# Fitting a nanobody to a hemerythrin-like domain

How does one binder meet a surface that is both oily and charged? Burying nonpolar side chains is generally favorable, but stripping water from a charge is costly unless a partner replaces it. Our target, a hemerythrin-like domain-containing protein from unclassified Betaproteobacteria, poses this problem across its helices and a neighboring loop.

Target sequence: MAEFFWTDDLCTGSPLIDEDHRRLIAYVNALFEAMETAGPSDAMREAMSDLVQYTREHFGREEAEMERVRYVASLAHKSEHTNLMRQIVALKEMLESGGKINVPAVEAFLSEWLREHIVRSDSKLAAALERGARAV

Starting nanobody: QVQLVESGGGLVQAGGSLRLSCAASGFTAGRADEAWYRQAPGKEREWVAAINLLIDEIKYADSVKGRFTISRDNAKNTVYLQMNSLKPEDTAVYYCYVLSIREYWGQGTQVTVSA

Predicted starting complex, target first:
Amino acid sequence: MAEFFWTDDLCTGSPLIDEDHRRLIAYVNALFEAMETAGPSDAMREAMSDLVQYTREHFGREEAEMERVRYVASLAHKSEHTNLMRQIVALKEMLESGGKINVPAVEAFLSEWLREHIVRSDSKLAAALERGARAV
Amino acid sequence: QVQLVESGGGLVQAGGSLRLSCAASGFTAGRADEAWYRQAPGKEREWVAAINLLIDEIKYADSVKGRFTISRDNAKNTVYLQMNSLKPEDTAVYYCYVLSIREYWGQGTQVTVSA
Repeated sequence: MAEFFWTDDLCTGSPLIDEDHRRLIAYVNALFEAMETAGPSDAMREAMSDLVQYTREHFGREEAEMERVRYVASLAHKSEHTNLMRQIVALKEMLESGGKINVPAVEAFLSEWLREHIVRSDSKLAAALERGARAV
Repeated sequence: QVQLVESGGGLVQAGGSLRLSCAASGFTAGRADEAWYRQAPGKEREWVAAINLLIDEIKYADSVKGRFTISRDNAKNTVYLQMNSLKPEDTAVYYCYVLSIREYWGQGTQVTVSA
């Protein structure tokens, strides 16, 4: 069964961001579990809807923090958020219409996307937030 | 470092065929979409064909349906565009596109279809 494990390289050092990421990973793993049951189901649709909603809330919190500190790379970072949201909303809509998704491809995409985004992009944001906190 | 390297463009007579290739490398995040776009002189860039890898969906622009085929080779990490029954209006620079954590574009390859 696929599972996205927390690893030390995911730690950004921001307690706010790291707590959100731990919860996000829990939603991802709930989706992976639901997808590995046979066929489309209410459980899969619910897990996908829950992931979409939590991801939207998490990205909203990050974007509010980027605004607060006038983050230099905010446009590039927001663009990554938009690209993921577009894909997971499309997956949710496919499932709600009774369509099928490519489960192995979705598992690889979400795992690889989240690890890359957290390690590369969110770590830079966390460093910028730390500098802003010191200035206050 | 993400790279998209296109090849297979050139000059061909109307009715002929070309096969474009896009070799992708350096991705550390999963890919969701792979596509071909084209841009004719003085026109906006337009999509031609796409594969959504997450839902196994292939789509074509109406202008190329039945003549063009998009495909991929997972082992080679390469996307293809087979172009048959080429027309002068297919003349354009063709761009490989991949959506992953963000959008990536190839350098473009020229396709010229002579009457």

All structures and mutation effects here are inferred from computer predictions, not measured. Numbering runs sequentially along each chain, without an antibody scheme. Residues belong to the binder unless assigned to the target, and each variant is compared with the working design, the best so far.

## The CDR2 patch and its flanking loops

Is L54F/I55F expected to enhance or reduce affinity?

Prediction: Reduce it. In CDR2, L54 nestles among target Q87, L91, A105, V106 and F109, while I55 meets target M94. F55 reaches more of this mostly nonpolar patch, but F54 loses target A105, and D33 loses its hydrogen bond to target Q87. Two rings may fit less comfortably, so the starting design stays.

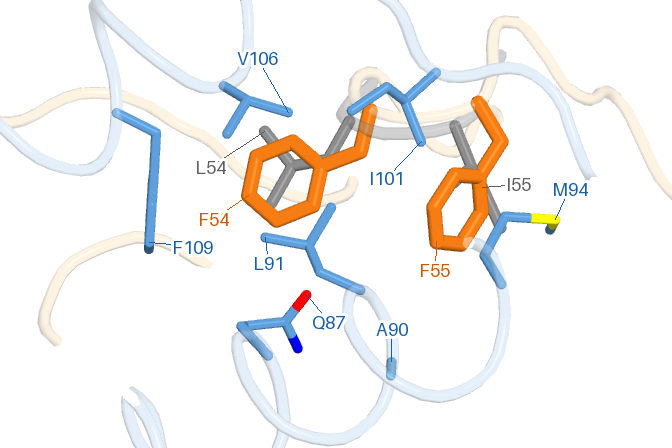
L54F/I55F beside target L91, M94 and F109, with old side chains gray, new ones orange and target residues blue. Only one of the repeated predictions is pictured each time, with dashes for its possible hydrogen bonds; only those that persist from model to model count as bonds in the text.

With T28Y/I101M, is binding tightened or loosened?

Prediction: Seemingly neither. In CDR1, T28 hydrogen-bonds to target E116, whereas tyrosine only grazes target E112. In CDR3, methionine reproduces isoleucine's contacts with target E80, W113, E116 and H117. The threonine's bond looks dispensable here, but neither mutation is kept.

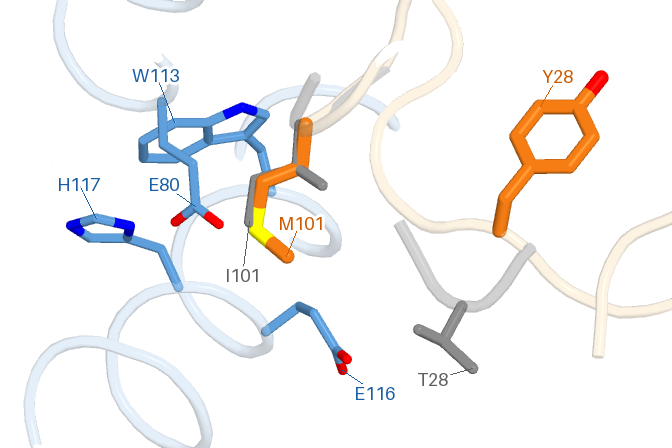
T28Y/I101M with target E80, W113, E116 and H117.

Would you expect L54F/L99I to loosen the binder's hold?

Prediction: Yes, it loosens. F54 gives up leucine's contacts with target Q87 and A105, while CDR3 position 99 switches from target N83 to Q87. D33 again loses its hydrogen bond, and A29 leaves target E116. Suspicion falls on the recurring phenylalanine, although it is not tested alone.

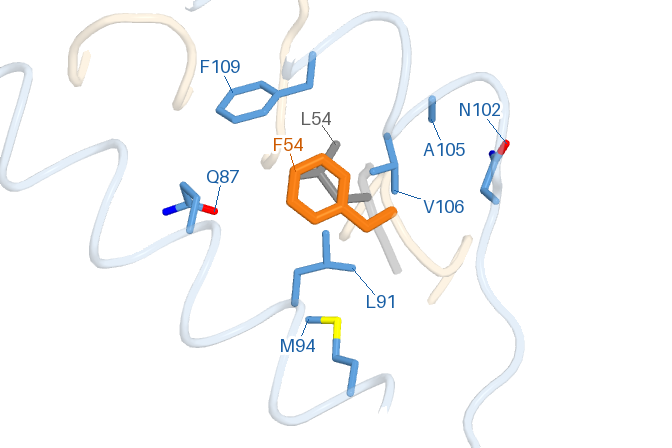
L54F among target Q87, L91, A105, V106 and F109.

Should G30D/Y97R raise or lower affinity?

Prediction: Neither, and the working design stands. G30's backbone hydrogen bond to target E112 gives way to an aspartate resting against target A108. Y97 only brushes target R86, and arginine finds no lasting partner. The A29 and D33 contacts also disappear, suggesting that they contribute little.

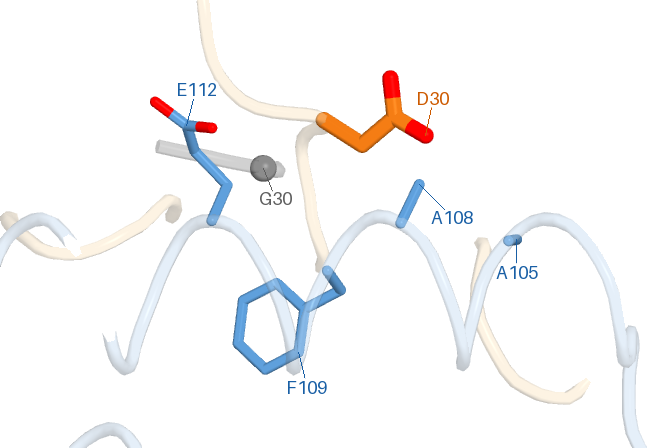
G30D near target A108, F109 and E112.

Does R31A/L54D tighten or loosen binding?

Prediction: It loosens it greatly, by the look of it. The variant cannot be placed reliably on the target, so its contacts are unknown. R31 has only a glancing contact with target F109 to lose. The likelier cause is aspartate at 54, which would bring a charge into nonpolar surroundings.

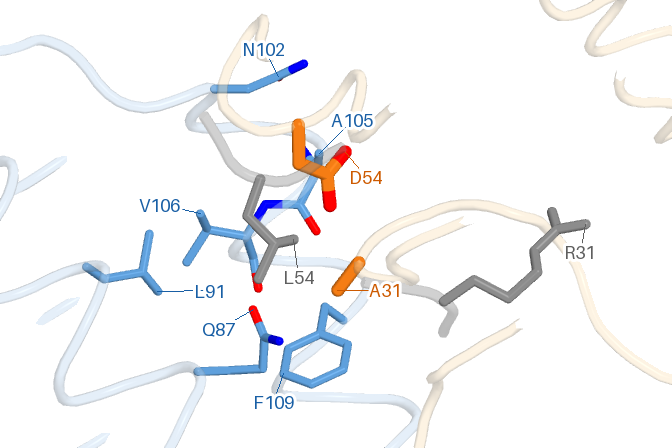
R31A/L54D laid onto the working design's pose, near target L91, V106 and F109.

Would you expect L54I/D56N to weaken the hold?

Prediction: Yes, severely. Isoleucine keeps the backbone hydrogen bond to target N102 and gains target M94, but loses target Q87 and F109. Asparagine drops D56's hydrogen bond to target N102. The binder shifts, trading CDR1 contacts for new ones from CDR3. Isoleucine branches closer to the backbone than leucine, so shape may matter as much as oiliness.

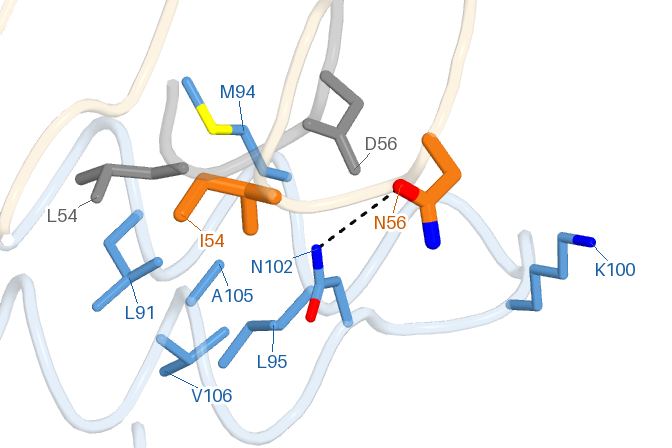
L54I/D56N beside target L91, M94, N102 and V106.

## CDR3, the glutamate-bearing helix and the adjoining loop

Is S100R/I101V expected to be affinity-enhancing or affinity-reducing?

Prediction: Enhancing, and this becomes the working design. S100 scarcely reaches the target, whereas arginine forms salt bridges with target E112 and E116. Valine preserves isoleucine's packing, though not its backbone hydrogen bond to target N83. R102 also gains a bridge to target E116. Pairing these charges plausibly outweighs the contacts lost by T28, A29 and G30.

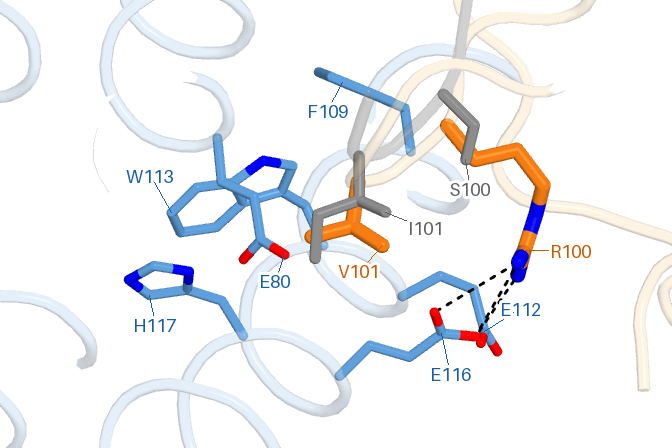
S100R/I101V with target E80, E112, W113 and E116.

With A32L/L53H, is binding tightened or loosened?

Prediction: Greatly loosened, it appears, with no dependable bound arrangement. In the working design, A32 sits against target Q87 and F109, and L53 hydrogen-bonds through its backbone to target N102. Leucine might crowd the first site, or histidine might unsettle CDR2, but the contacts cannot settle the matter.

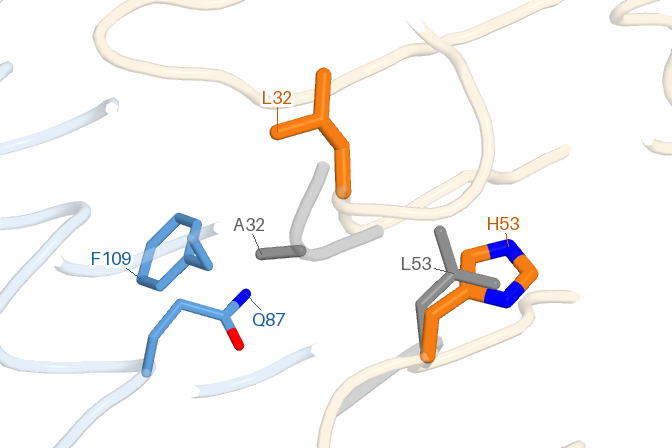
A32L/L53H with target Q87 and F109.

Would L54F/R102I loosen the binder's grip?

Prediction: Yes, sharply, and its placement becomes uncertain. R102 pairs with target E80 and E116, despite lying near the positive target R120. Isoleucine cannot supply those salt bridges, and their removal probably compounds a poor fit at 54.

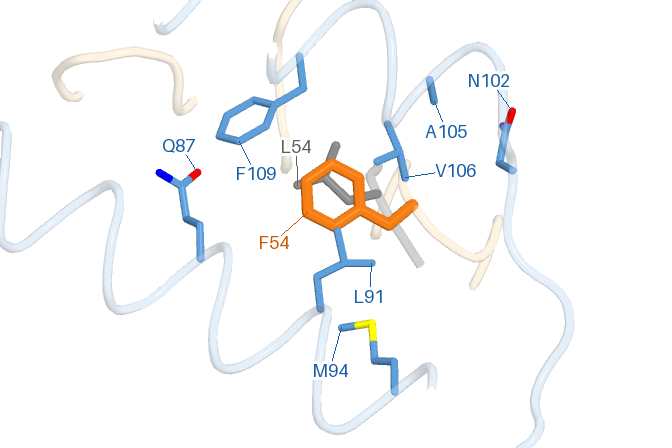
L54F beside target L91, N102, V106 and F109.

Is D33E/D56L likely to enhance or reduce affinity?

Prediction: Enhance it, and both mutations are carried forward. Two hydrogen bonds go, from D33 to target Q87 and from D56 to target N102. Glutamate makes only slight contact, but leucine still lies against target N102, and I55 extends onto target A90 and L91. Better nonpolar packing may more than repay bonds for which water competes anyway.

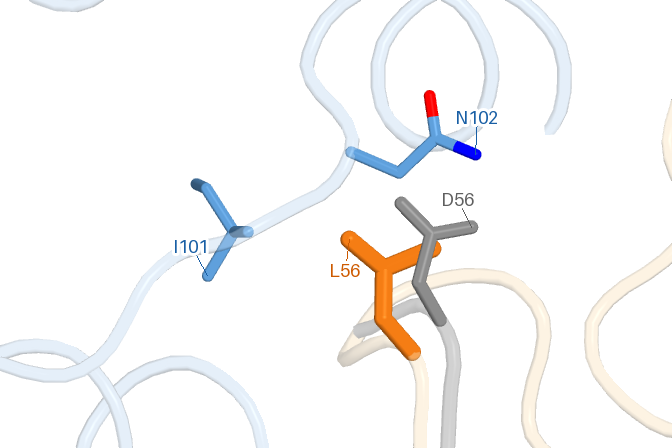
D56L beside target I101 and N102.

## Around the nonpolar patch

Does L54M/L56Y make binding tighter or looser?

Prediction: Looser, by the look of it. Tyrosine spreads along target K100, I101 and N102, and R31 gains a salt bridge to target E112. However, methionine loses leucine's contacts with target Q87 and L91, A32 and N52 also leave target Q87, and I55 leaves target A90. Gains at the rim seem unable to cover losses at the center.

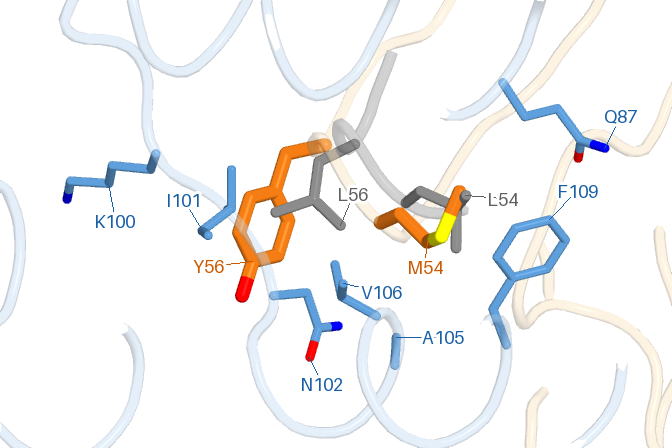
L54M/L56Y with target Q87, K100, N102 and F109.

Would you expect I55M/L99D to loosen the hold?

Prediction: Yes, by a wide margin, leaving no trustworthy complex to inspect. In the working design, I55 covers target A90, L91 and M94, and L99 lies against target N83 and Q87. Burying aspartate could be costly, and flexible methionine may fit less snugly. Either could be responsible.

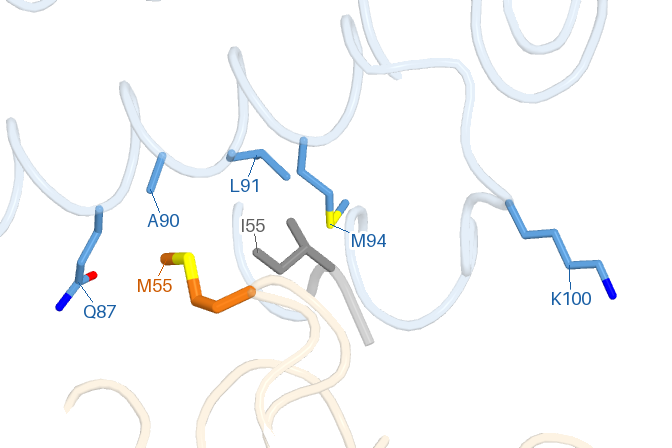
I55M near target A90, L91 and M94.

## CDR1 and the acidic rim

Should A32M/R100L enhance or reduce affinity?

Prediction: Reduce it greatly. Methionine retains alanine's partners, target Q87 and F109. L100 gains packing against target F109 and W113, plus a backbone hydrogen bond, but sacrifices arginine's salt bridge to target E112. Although T28 now hydrogen-bonds to that glutamate, the charge pair appears hard to replace. Extra bulk at 32 may also contribute.

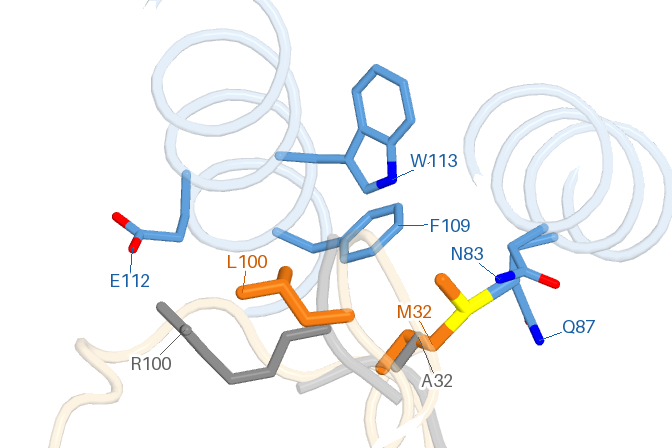
A32M/R100L with target Q87, F109, E112 and W113.

With A29E/R100K, is binding tightened or loosened?

Prediction: Tightened, it seems, and both mutations join the working design. Lysine maintains the salt bridge to target E112, while position 29 stays at the fringe. F27 gains contact with target E112, and L99 loses target Q87. These small rearrangements do not clearly explain the gain.

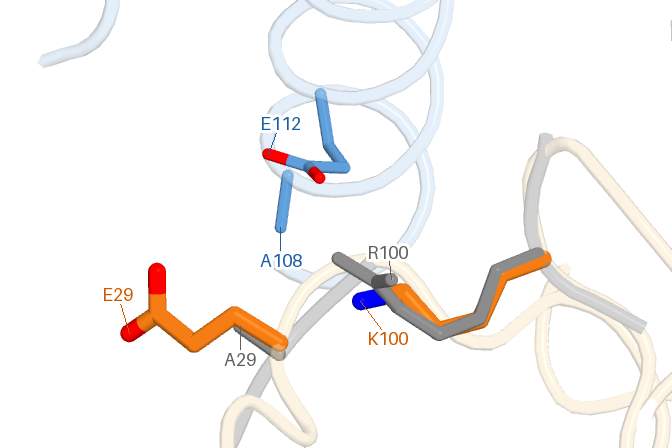
A29E/R100K near target A108 and E112.

Would you expect L54F/R102G to weaken the grip?

Prediction: Yes, drastically. Glycine removes the salt bridges to target E80 and E116 and may make CDR3 floppier. F54 remains on the nonpolar patch, but the binder shifts, and positions 32, 52 and 54 all lose target Q87. As with L54F/R102I, two parts of the interface are disturbed together.

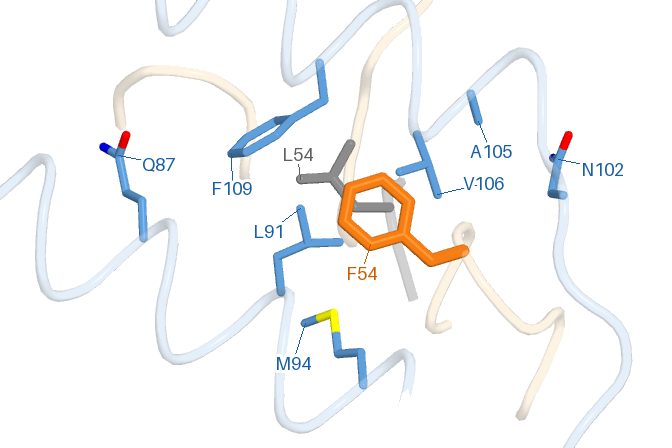
L54F among target Q87, L91, M94 and F109.

Is G30L/I55L expected to raise or lower affinity?

Prediction: Lower it greatly. L30 rests on target A108 and E112, which glycine only skims, and L55 keeps isoleucine's partners. E57 gains target M94, while F27 loses target E112. The contacts do not account for so large a drop, though replacing glycine could strain CDR1.

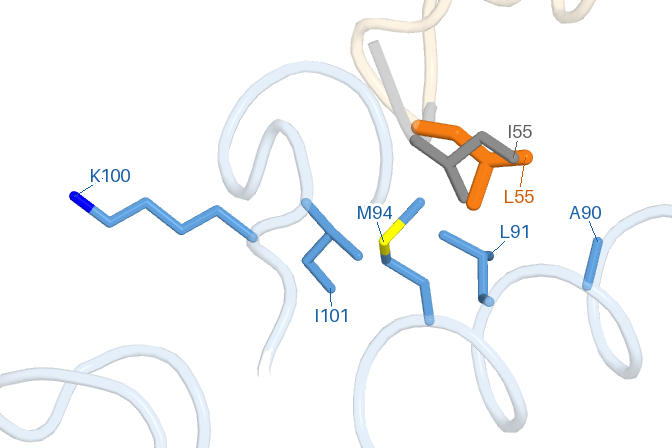
I55L beside target A90, L91 and M94.

Does L53F/K100N tighten or loosen binding?

Prediction: It appears to loosen it. Phenylalanine preserves position 53's backbone hydrogen bond to target N102. Neutral asparagine cannot keep lysine's salt bridge to target E112, and R102 loses its bridge to target E116. T28 and G30 pick up hydrogen bonds to target E112, apparently too little compensation.

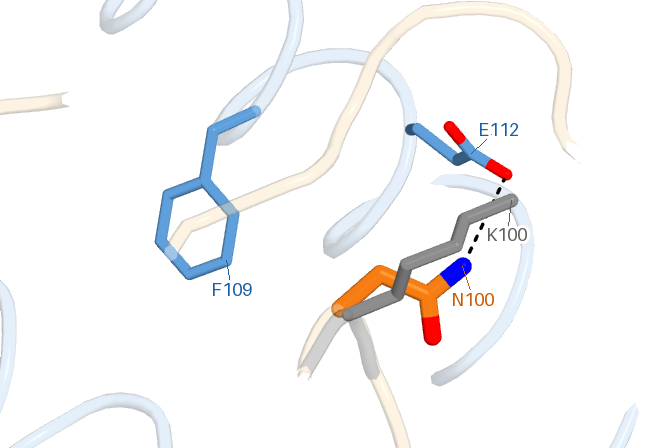
K100N near target F109 and E112.

## The whole interface

The best design carries A29E/D33E/D56L/S100K/I101V, with position 100 reaching lysine by way of arginine. It is predicted to bind far better than the starting nanobody, and its interface is modelled with confidence.

Final sequence: QVQLVESGGGLVQAGGSLRLSCAASGFTEGRAEEAWYRQAPGKEREWVAAINLLILEIKYADSVKGRFTISRDNAKNTVYLQMNSLKPEDTAVYYCYVLKVREYWGQGTQVTVSA

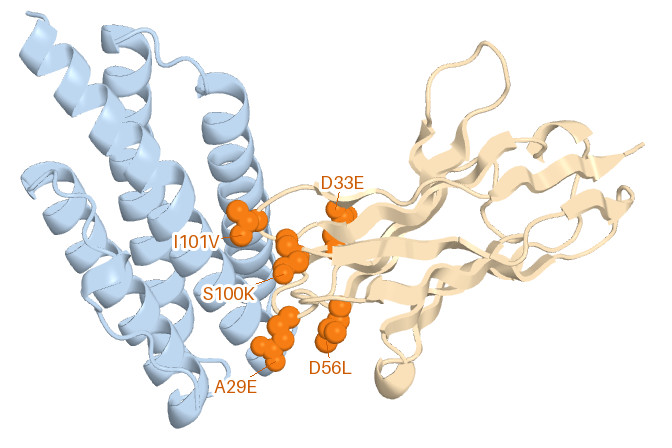
The final complex, with the target pale blue, the binder pale orange and side chains that differ from the start as orange spheres.

What does this target want? Because mutations come in pairs, the lessons for single positions are inferences. On the nonpolar patch, the predictions favor leucine at 54, fitted against target L91, A105, V106 and F109, with the backbones of 53 and 54 bonded to target N102. Every variant replacing that leucine fares worse, whether with phenylalanine, isoleucine, methionine or aspartate. Beside it, they favor isoleucine at 55 and, together with E33, leucine at 56.

On the acidic surface, the predictions favor positive side chains: lysine or arginine at 100 for target E112, and arginine at 102 for target E80 and E116. Between them, position 101 suits a nonpolar side chain against target W113, with valine in the best design.

They also favor leaving G30 and A32 small and L99 nonpolar. The changes they discourage are putting charge into the oily patch, neutralizing the basic residues of CDR3, and adding bulk merely to touch more of the target.